User: What chemical problem does this site on a type II toxin-antitoxin system RelE/ParE family toxin from Nitrobacteraceae pose for a minibinder?

Target sequence: MFPVKLRWSDTARRELEQIFAFVRERSPASARSVAQRILHRARFLREFPFSGKESQVAGVRRLFVVNYPYVILYEIHQSDDEVLIVSVRHTARKQPPAED

Starting binder: NEELEKMKKLYIEKISDFIEDLGNLIKHTLKDLKEILRMIEYAKKYGENPEERVKELSELYIKVVIKMFKGIIEILNLIKEAVEMLIKVLAAM

Expert: The site mixes oily and charged groups. The target's Phe44, Phe48, Phe50, Phe64 and Val66 offer nonpolar surface, while its Arg37, Arg41, Lys53 and Arg62 bring positive charge. The binder meets this patchwork with two helices and has to cover the former while accommodating the latter. All structures and binding outcomes here are computed, not measured. Each design is compared with the baseline, the best binder so far.

User: Binder Asp21, in the first helix, forms a salt bridge with target Arg41 and touches Ser51. What does p.Asp21Phe do?

Expert: The modelled interaction gets much weaker, and the edit is dropped. The binder cannot be placed reliably, so the new contacts are unknown. A bulky, uncharged ring probably suits the space beside Arg41 poorly.

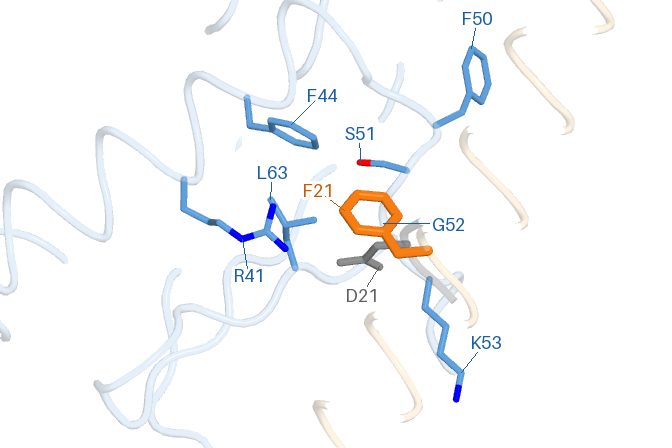
The p.Asp21Phe edit overlaid on the baseline pose near Arg41 and Ser51, with the old side chain gray, the new one orange and target residues blue. Throughout, dashed lines are the polar contacts of just the one model drawn; only those that persist from model to model count as bonds in the text.

User: In the second helix, Glu81 pairs with target Arg37, hydrogen bonds to Asn67 and touches Val66. How does p.Glu81Asp fare?

Expert: The modelled interface deteriorates sharply, leaving no trustworthy pose, so Glu81 stays. Aspartate keeps the charge but is shorter, and may bring that charge against Val66 while covering it less well.

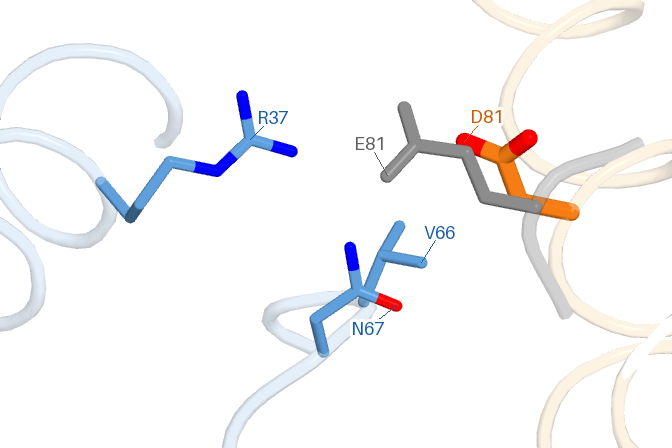
The p.Glu81Asp edit with target Arg37, Val66 and Asn67.

User: Phe18, in the first helix, rests against target Phe64 and Val66. What about p.Phe18Leu?

Expert: This design has a far weaker modelled interaction and an uncertain placement, and is set aside. Leucine is also hydrophobic, which suggests that the ring's size or flat shape matters on this patch.

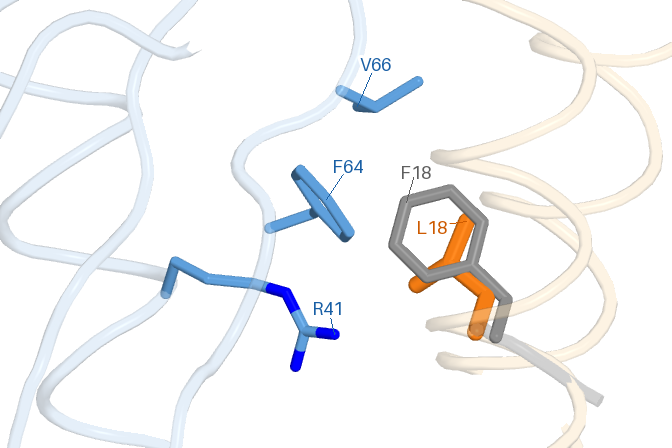
The p.Phe18Leu edit overlaid on the baseline pose beside target Arg41, Phe64 and Val66.

User: Binder Lys67, in the second helix, bridges to target Glu47, hydrogen bonds to the Met1 backbone and lies against Phe48. What follows from p.Lys67Arg?

Expert: The modelled interaction gets weaker, so lysine remains. Arginine touches target Phe2, Glu47 and Phe48 but makes neither the salt bridge nor the hydrogen bond, and binder Asp32 stops resting against Met1. The broad guanidinium group seems to fit less well than lysine's compact tip.

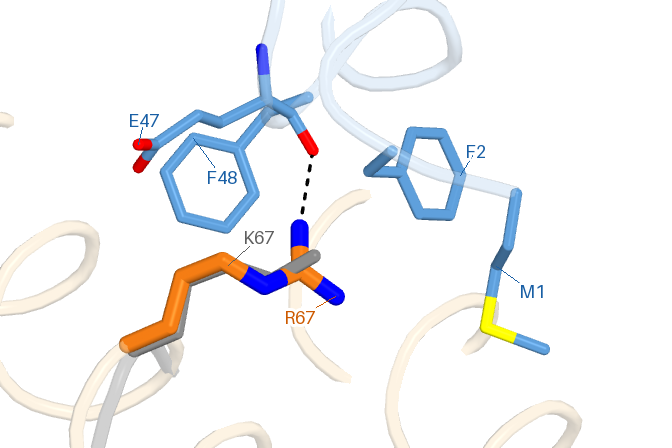
The p.Lys67Arg edit among target Met1, Phe2, Glu47 and Phe48.

User: Glu13, in the first helix, pairs with target Arg62 and contacts Phe64. And p.Glu13Gln?

Expert: A large deterioration of the modelled interface rules it out, and no dependable pose emerges. Glutamine removes the charge, but without contacts to inspect, that cannot be identified as the cause.

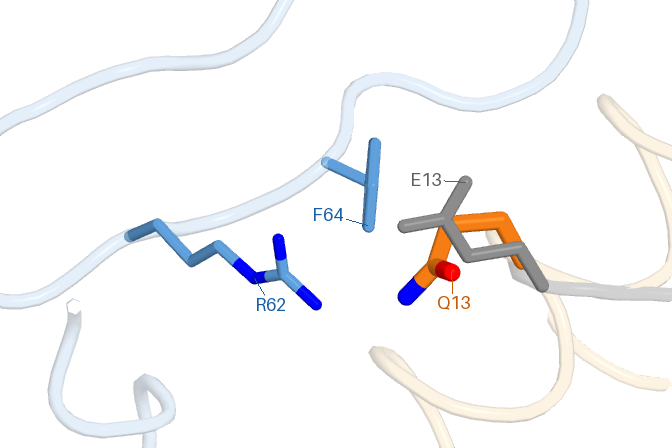
The p.Glu13Gln edit overlaid on the baseline pose near target Arg62 and Phe64.

User: Further along that helix, Glu35 touches target Met1. What happens with p.Glu35Lys?

Expert: The modelled interface improves, and this design becomes the baseline. Lysine still touches Met1, while binder Asp21 gains a backbone hydrogen bond with target Ser51. The charge reversal may subtly reseat the helix, though the local contacts do not explain the gain.

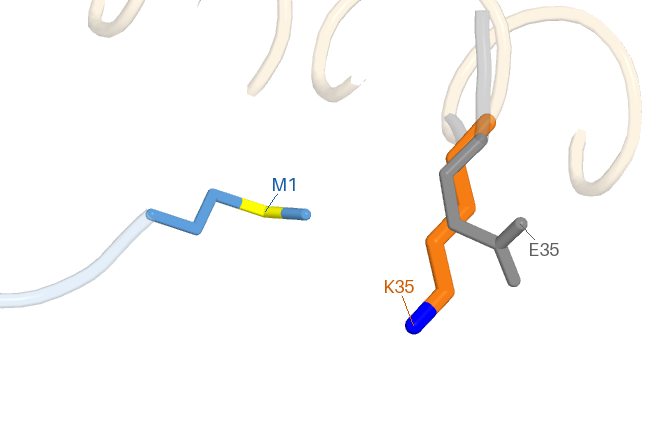
The p.Glu35Lys edit next to target Met1.

User: Glu20, also in the first helix, lies along target Lys53 and forms a salt bridge with it. How does p.Glu20Asp compare?

Expert: The modelled interaction is essentially unchanged, and the baseline stands. Aspartate keeps the salt bridge but loses the packing, which apparently contributes little.

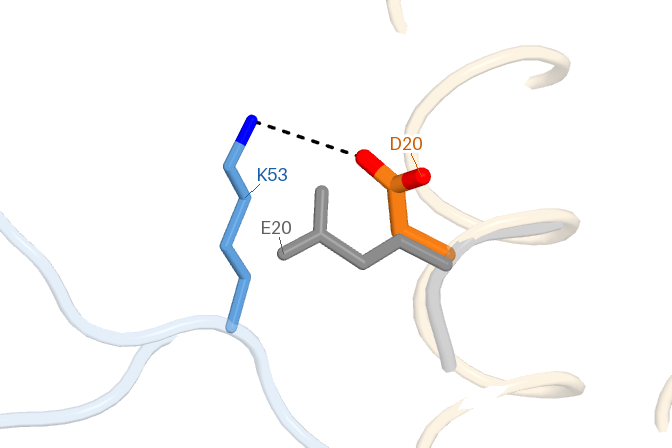
The p.Glu20Asp edit beside target Lys53.

User: Back at Glu81, with its links to target Arg37, Val66 and Asn67, what does p.Glu81Leu give?

Expert: The modelled interface holds about level, so the edit is not adopted. Leucine keeps only the Val66 contact, and binder Glu74 loses its hydrogen bond to target His40. Taken with the aspartate result, this suggests that covering Val66 matters more than carrying a negative charge.

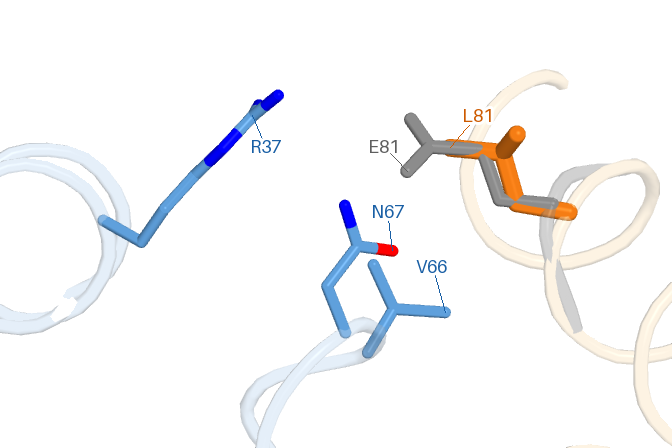
The p.Glu81Leu edit with target Arg37, Val66 and Asn67.

User: Nearby, binder Leu78 nestles against target Arg41 and Val66. What is the effect of p.Leu78Val?

Expert: It weakens the modelled interaction, and Leu78 is retained. Valine still meets Val66 but no longer Arg41. It is probably too short to span both, and its branching close to the backbone is also less suited to a helix.

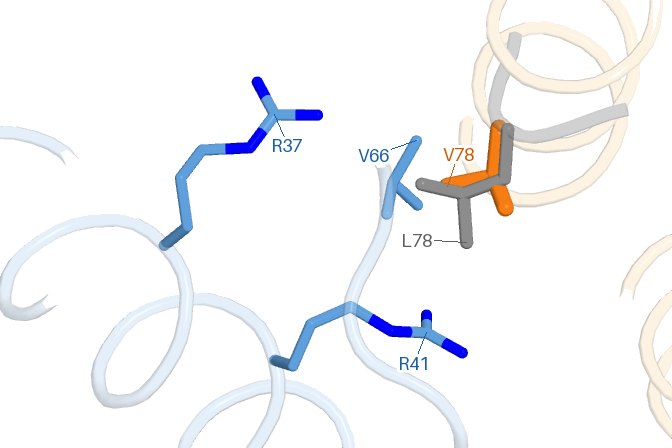
The p.Leu78Val edit near target Arg37, Arg41 and Val66.

User: How about p.Glu13Ile, replacing the glutamate that meets target Arg62 and Phe64?

Expert: There is little change in the modelled interaction, and the baseline keeps glutamate. Isoleucine contacts Phe64 without any salt bridge, so lost charge alone cannot explain the glutamine result. Nonpolar contact may compensate here, although the two edits are also made on slightly different baselines.

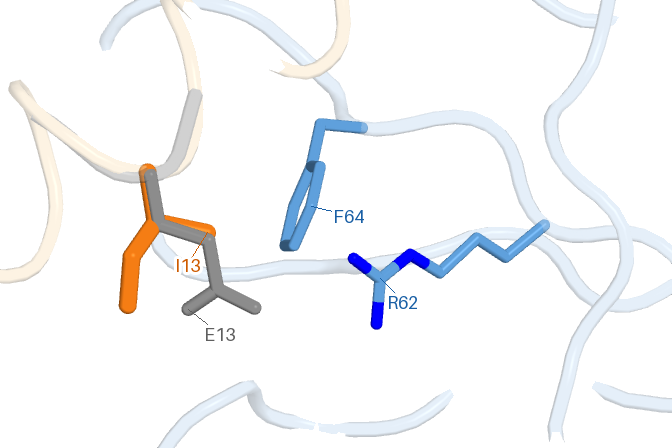
The p.Glu13Ile edit beside target Arg62 and Phe64.

User: Next door, binder Lys14 lies against target Phe64 and hydrogen bonds to the backbone of Val65 and Tyr68. What comes of p.Lys14Arg?

Expert: The modelled interface deteriorates, and the edit is left behind. Arginine preserves those contacts, but binder Leu10 loses target Thr91, and Glu13 loses Arg62 and Phe64. The larger head group likely nudges this end of the helix away.

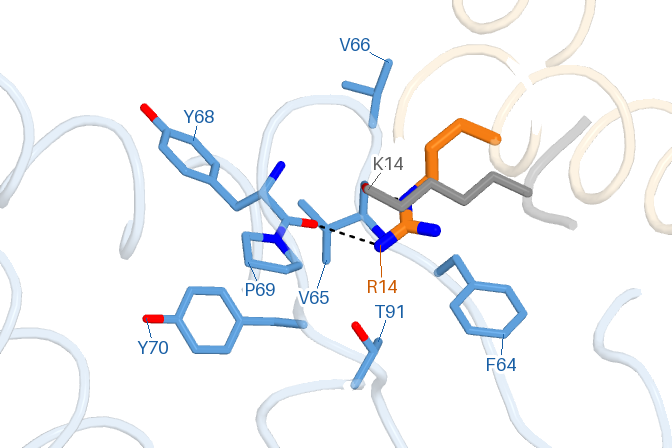
The p.Lys14Arg edit with target Phe64, Val65, Tyr68 and Thr91.

User: And p.Lys14Tyr, at that same meeting with target Phe64, Val65 and Tyr68?

Expert: Here the modelled interaction gets far weaker, so Lys14 stays. Tyrosine keeps the Phe64 contact and the Tyr68 hydrogen bond but loses the bond to Val65. Binder Leu10 leaves Thr91, Glu13 loses its salt bridge, and Asp21 loses its backbone hydrogen bond with Ser51. Both replacements suggest that this loop suits a slender side chain ending in an amine.

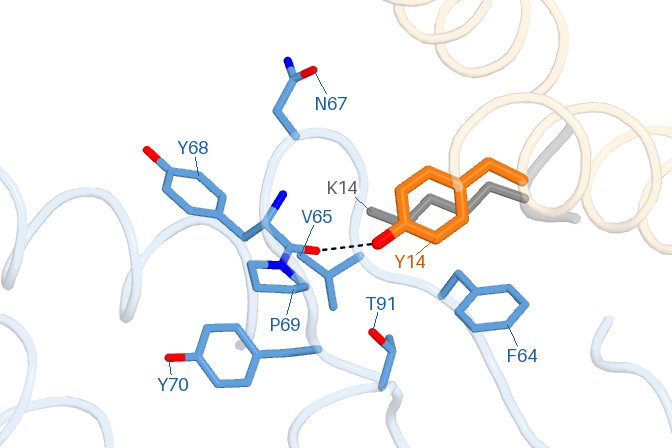
The p.Lys14Tyr edit with target Phe64, Val65, Tyr68 and Thr91.

User: What does p.Glu20Ala do, given that the glutamate touches and pairs with target Lys53?

Expert: The modelled interface is about as good as before, and the baseline is unchanged. Alanine makes no persistent contact with the target. The salt bridge thus looks dispensable, perhaps because water competes well for these charges.

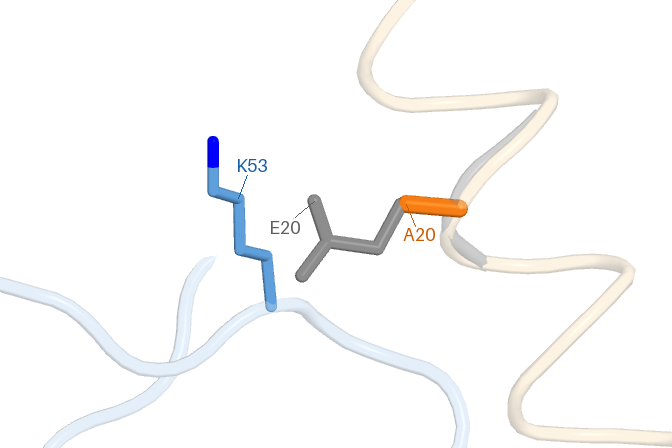
The p.Glu20Ala edit beside target Lys53.

User: Binder Met68, in the second helix, only grazes target Phe48. How does p.Met68Tyr turn out?

Expert: The modelled interaction weakens, so methionine is kept. Tyrosine finds no lasting target contact, and the backbone hydrogen bond between binder Asp21 and target Ser51 disappears. The rigid ring may disturb how the binder's helices sit together.

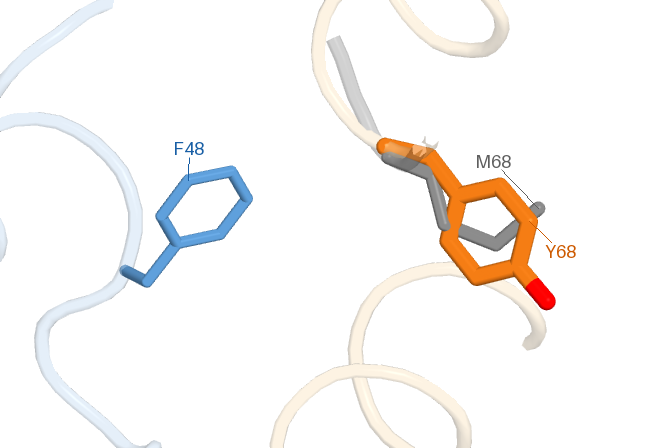
The p.Met68Tyr edit near target Phe48.

User: Asp17, in the first helix, pairs with target Arg62 and touches Phe64. What about p.Asp17Ser?

Expert: It leaves the modelled interaction much the same and is not carried forward. Serine keeps the Phe64 contact and gives up the salt bridge. Binder Glu13 also pairs with Arg62, which may cushion the loss.

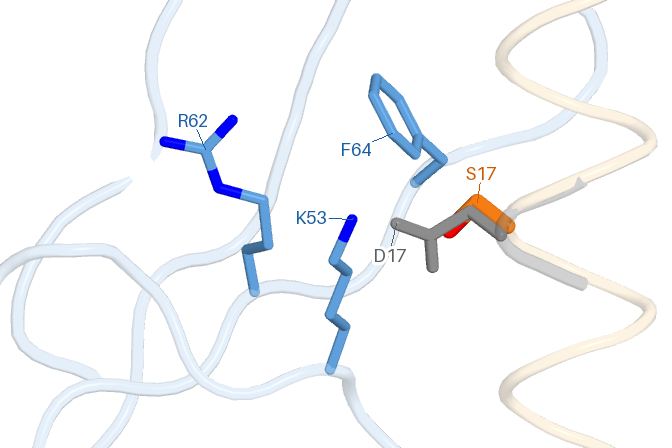
The p.Asp17Ser edit with target Lys53, Arg62 and Phe64.

User: Asp21 bridges to target Arg41, touches Ser51 and shares a backbone hydrogen bond with it. What does p.Asp21Glu bring?

Expert: The modelled interaction gets stronger, making this the new baseline. Glutamate loses that hydrogen bond but keeps the salt bridge and the Ser51 contact, and also reaches target Leu63. Target Lys53 now pairs with binder Asp17 instead of Glu20. The extra methylene probably fills more space while preserving the charge that phenylalanine lacks.

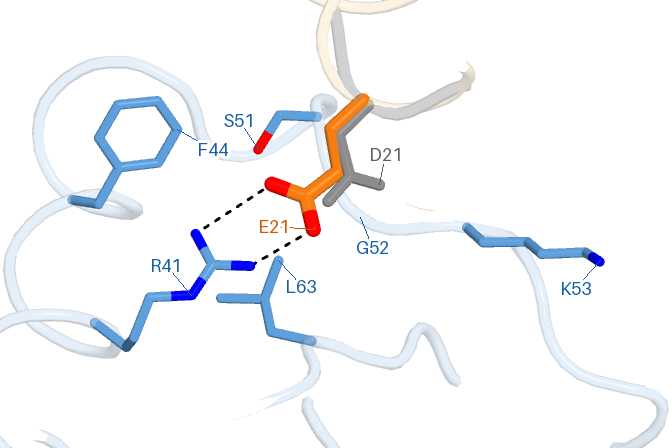
The p.Asp21Glu edit among target Arg41, Ser51, Lys53 and Leu63.

User: Which design is best overall?

Expert: The one carrying p.Asp21Glu/p.Glu35Lys. Its modelled interface is confidently predicted and greatly improved over the start.

Final binder: NEELEKMKKLYIEKISDFIEELGNLIKHTLKDLKKILRMIEYAKKYGENPEERVKELSELYIKVVIKMFKGIIEILNLIKEAVEMLIKVLAAM

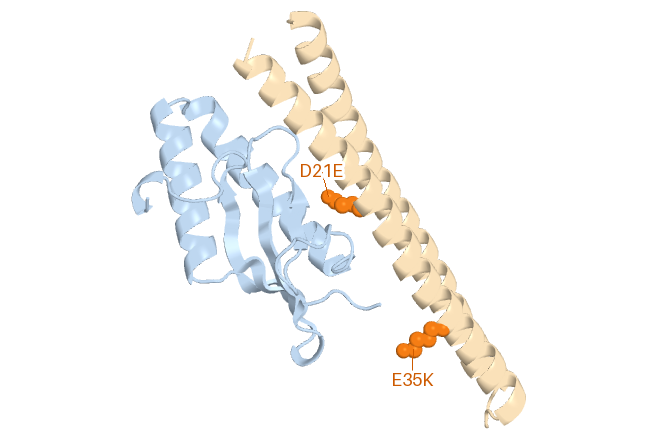
The final complex, with the target pale blue, the binder pale orange and the side chains that differ from the start as orange spheres.

User: What does this target want from a binder?

Expert: The predictions favor an aromatic ring at binder position 18 against target Phe64 and Val66, lysine at 14 to meet the loop backbone, and lysine at 67 for Glu47 and Met1. They favor glutamate at 21, reaching both Arg41 and Leu63, and leucine at 78, spanning Arg41 and Val66. Lysine is preferred to glutamate at 35, for unclear reasons. Binder Leu25, His28 and Ile75 cover the target's other phenylalanines at the site, though no edit tests them.

Several salt bridges appear optional when removed singly. Position 20 accepts aspartate or alanine, 17 accepts serine, 13 accepts isoleucine and 81 accepts leucine. The predictions argue against shrinking residues 18 and 78, aspartate at 81, glutamine at 13, arginine at 14 or 67, and aromatic rings at 14, 21 or 68. At this site, even a swap that keeps the charge or hydrophobicity can be costly in the models when it changes length or shape.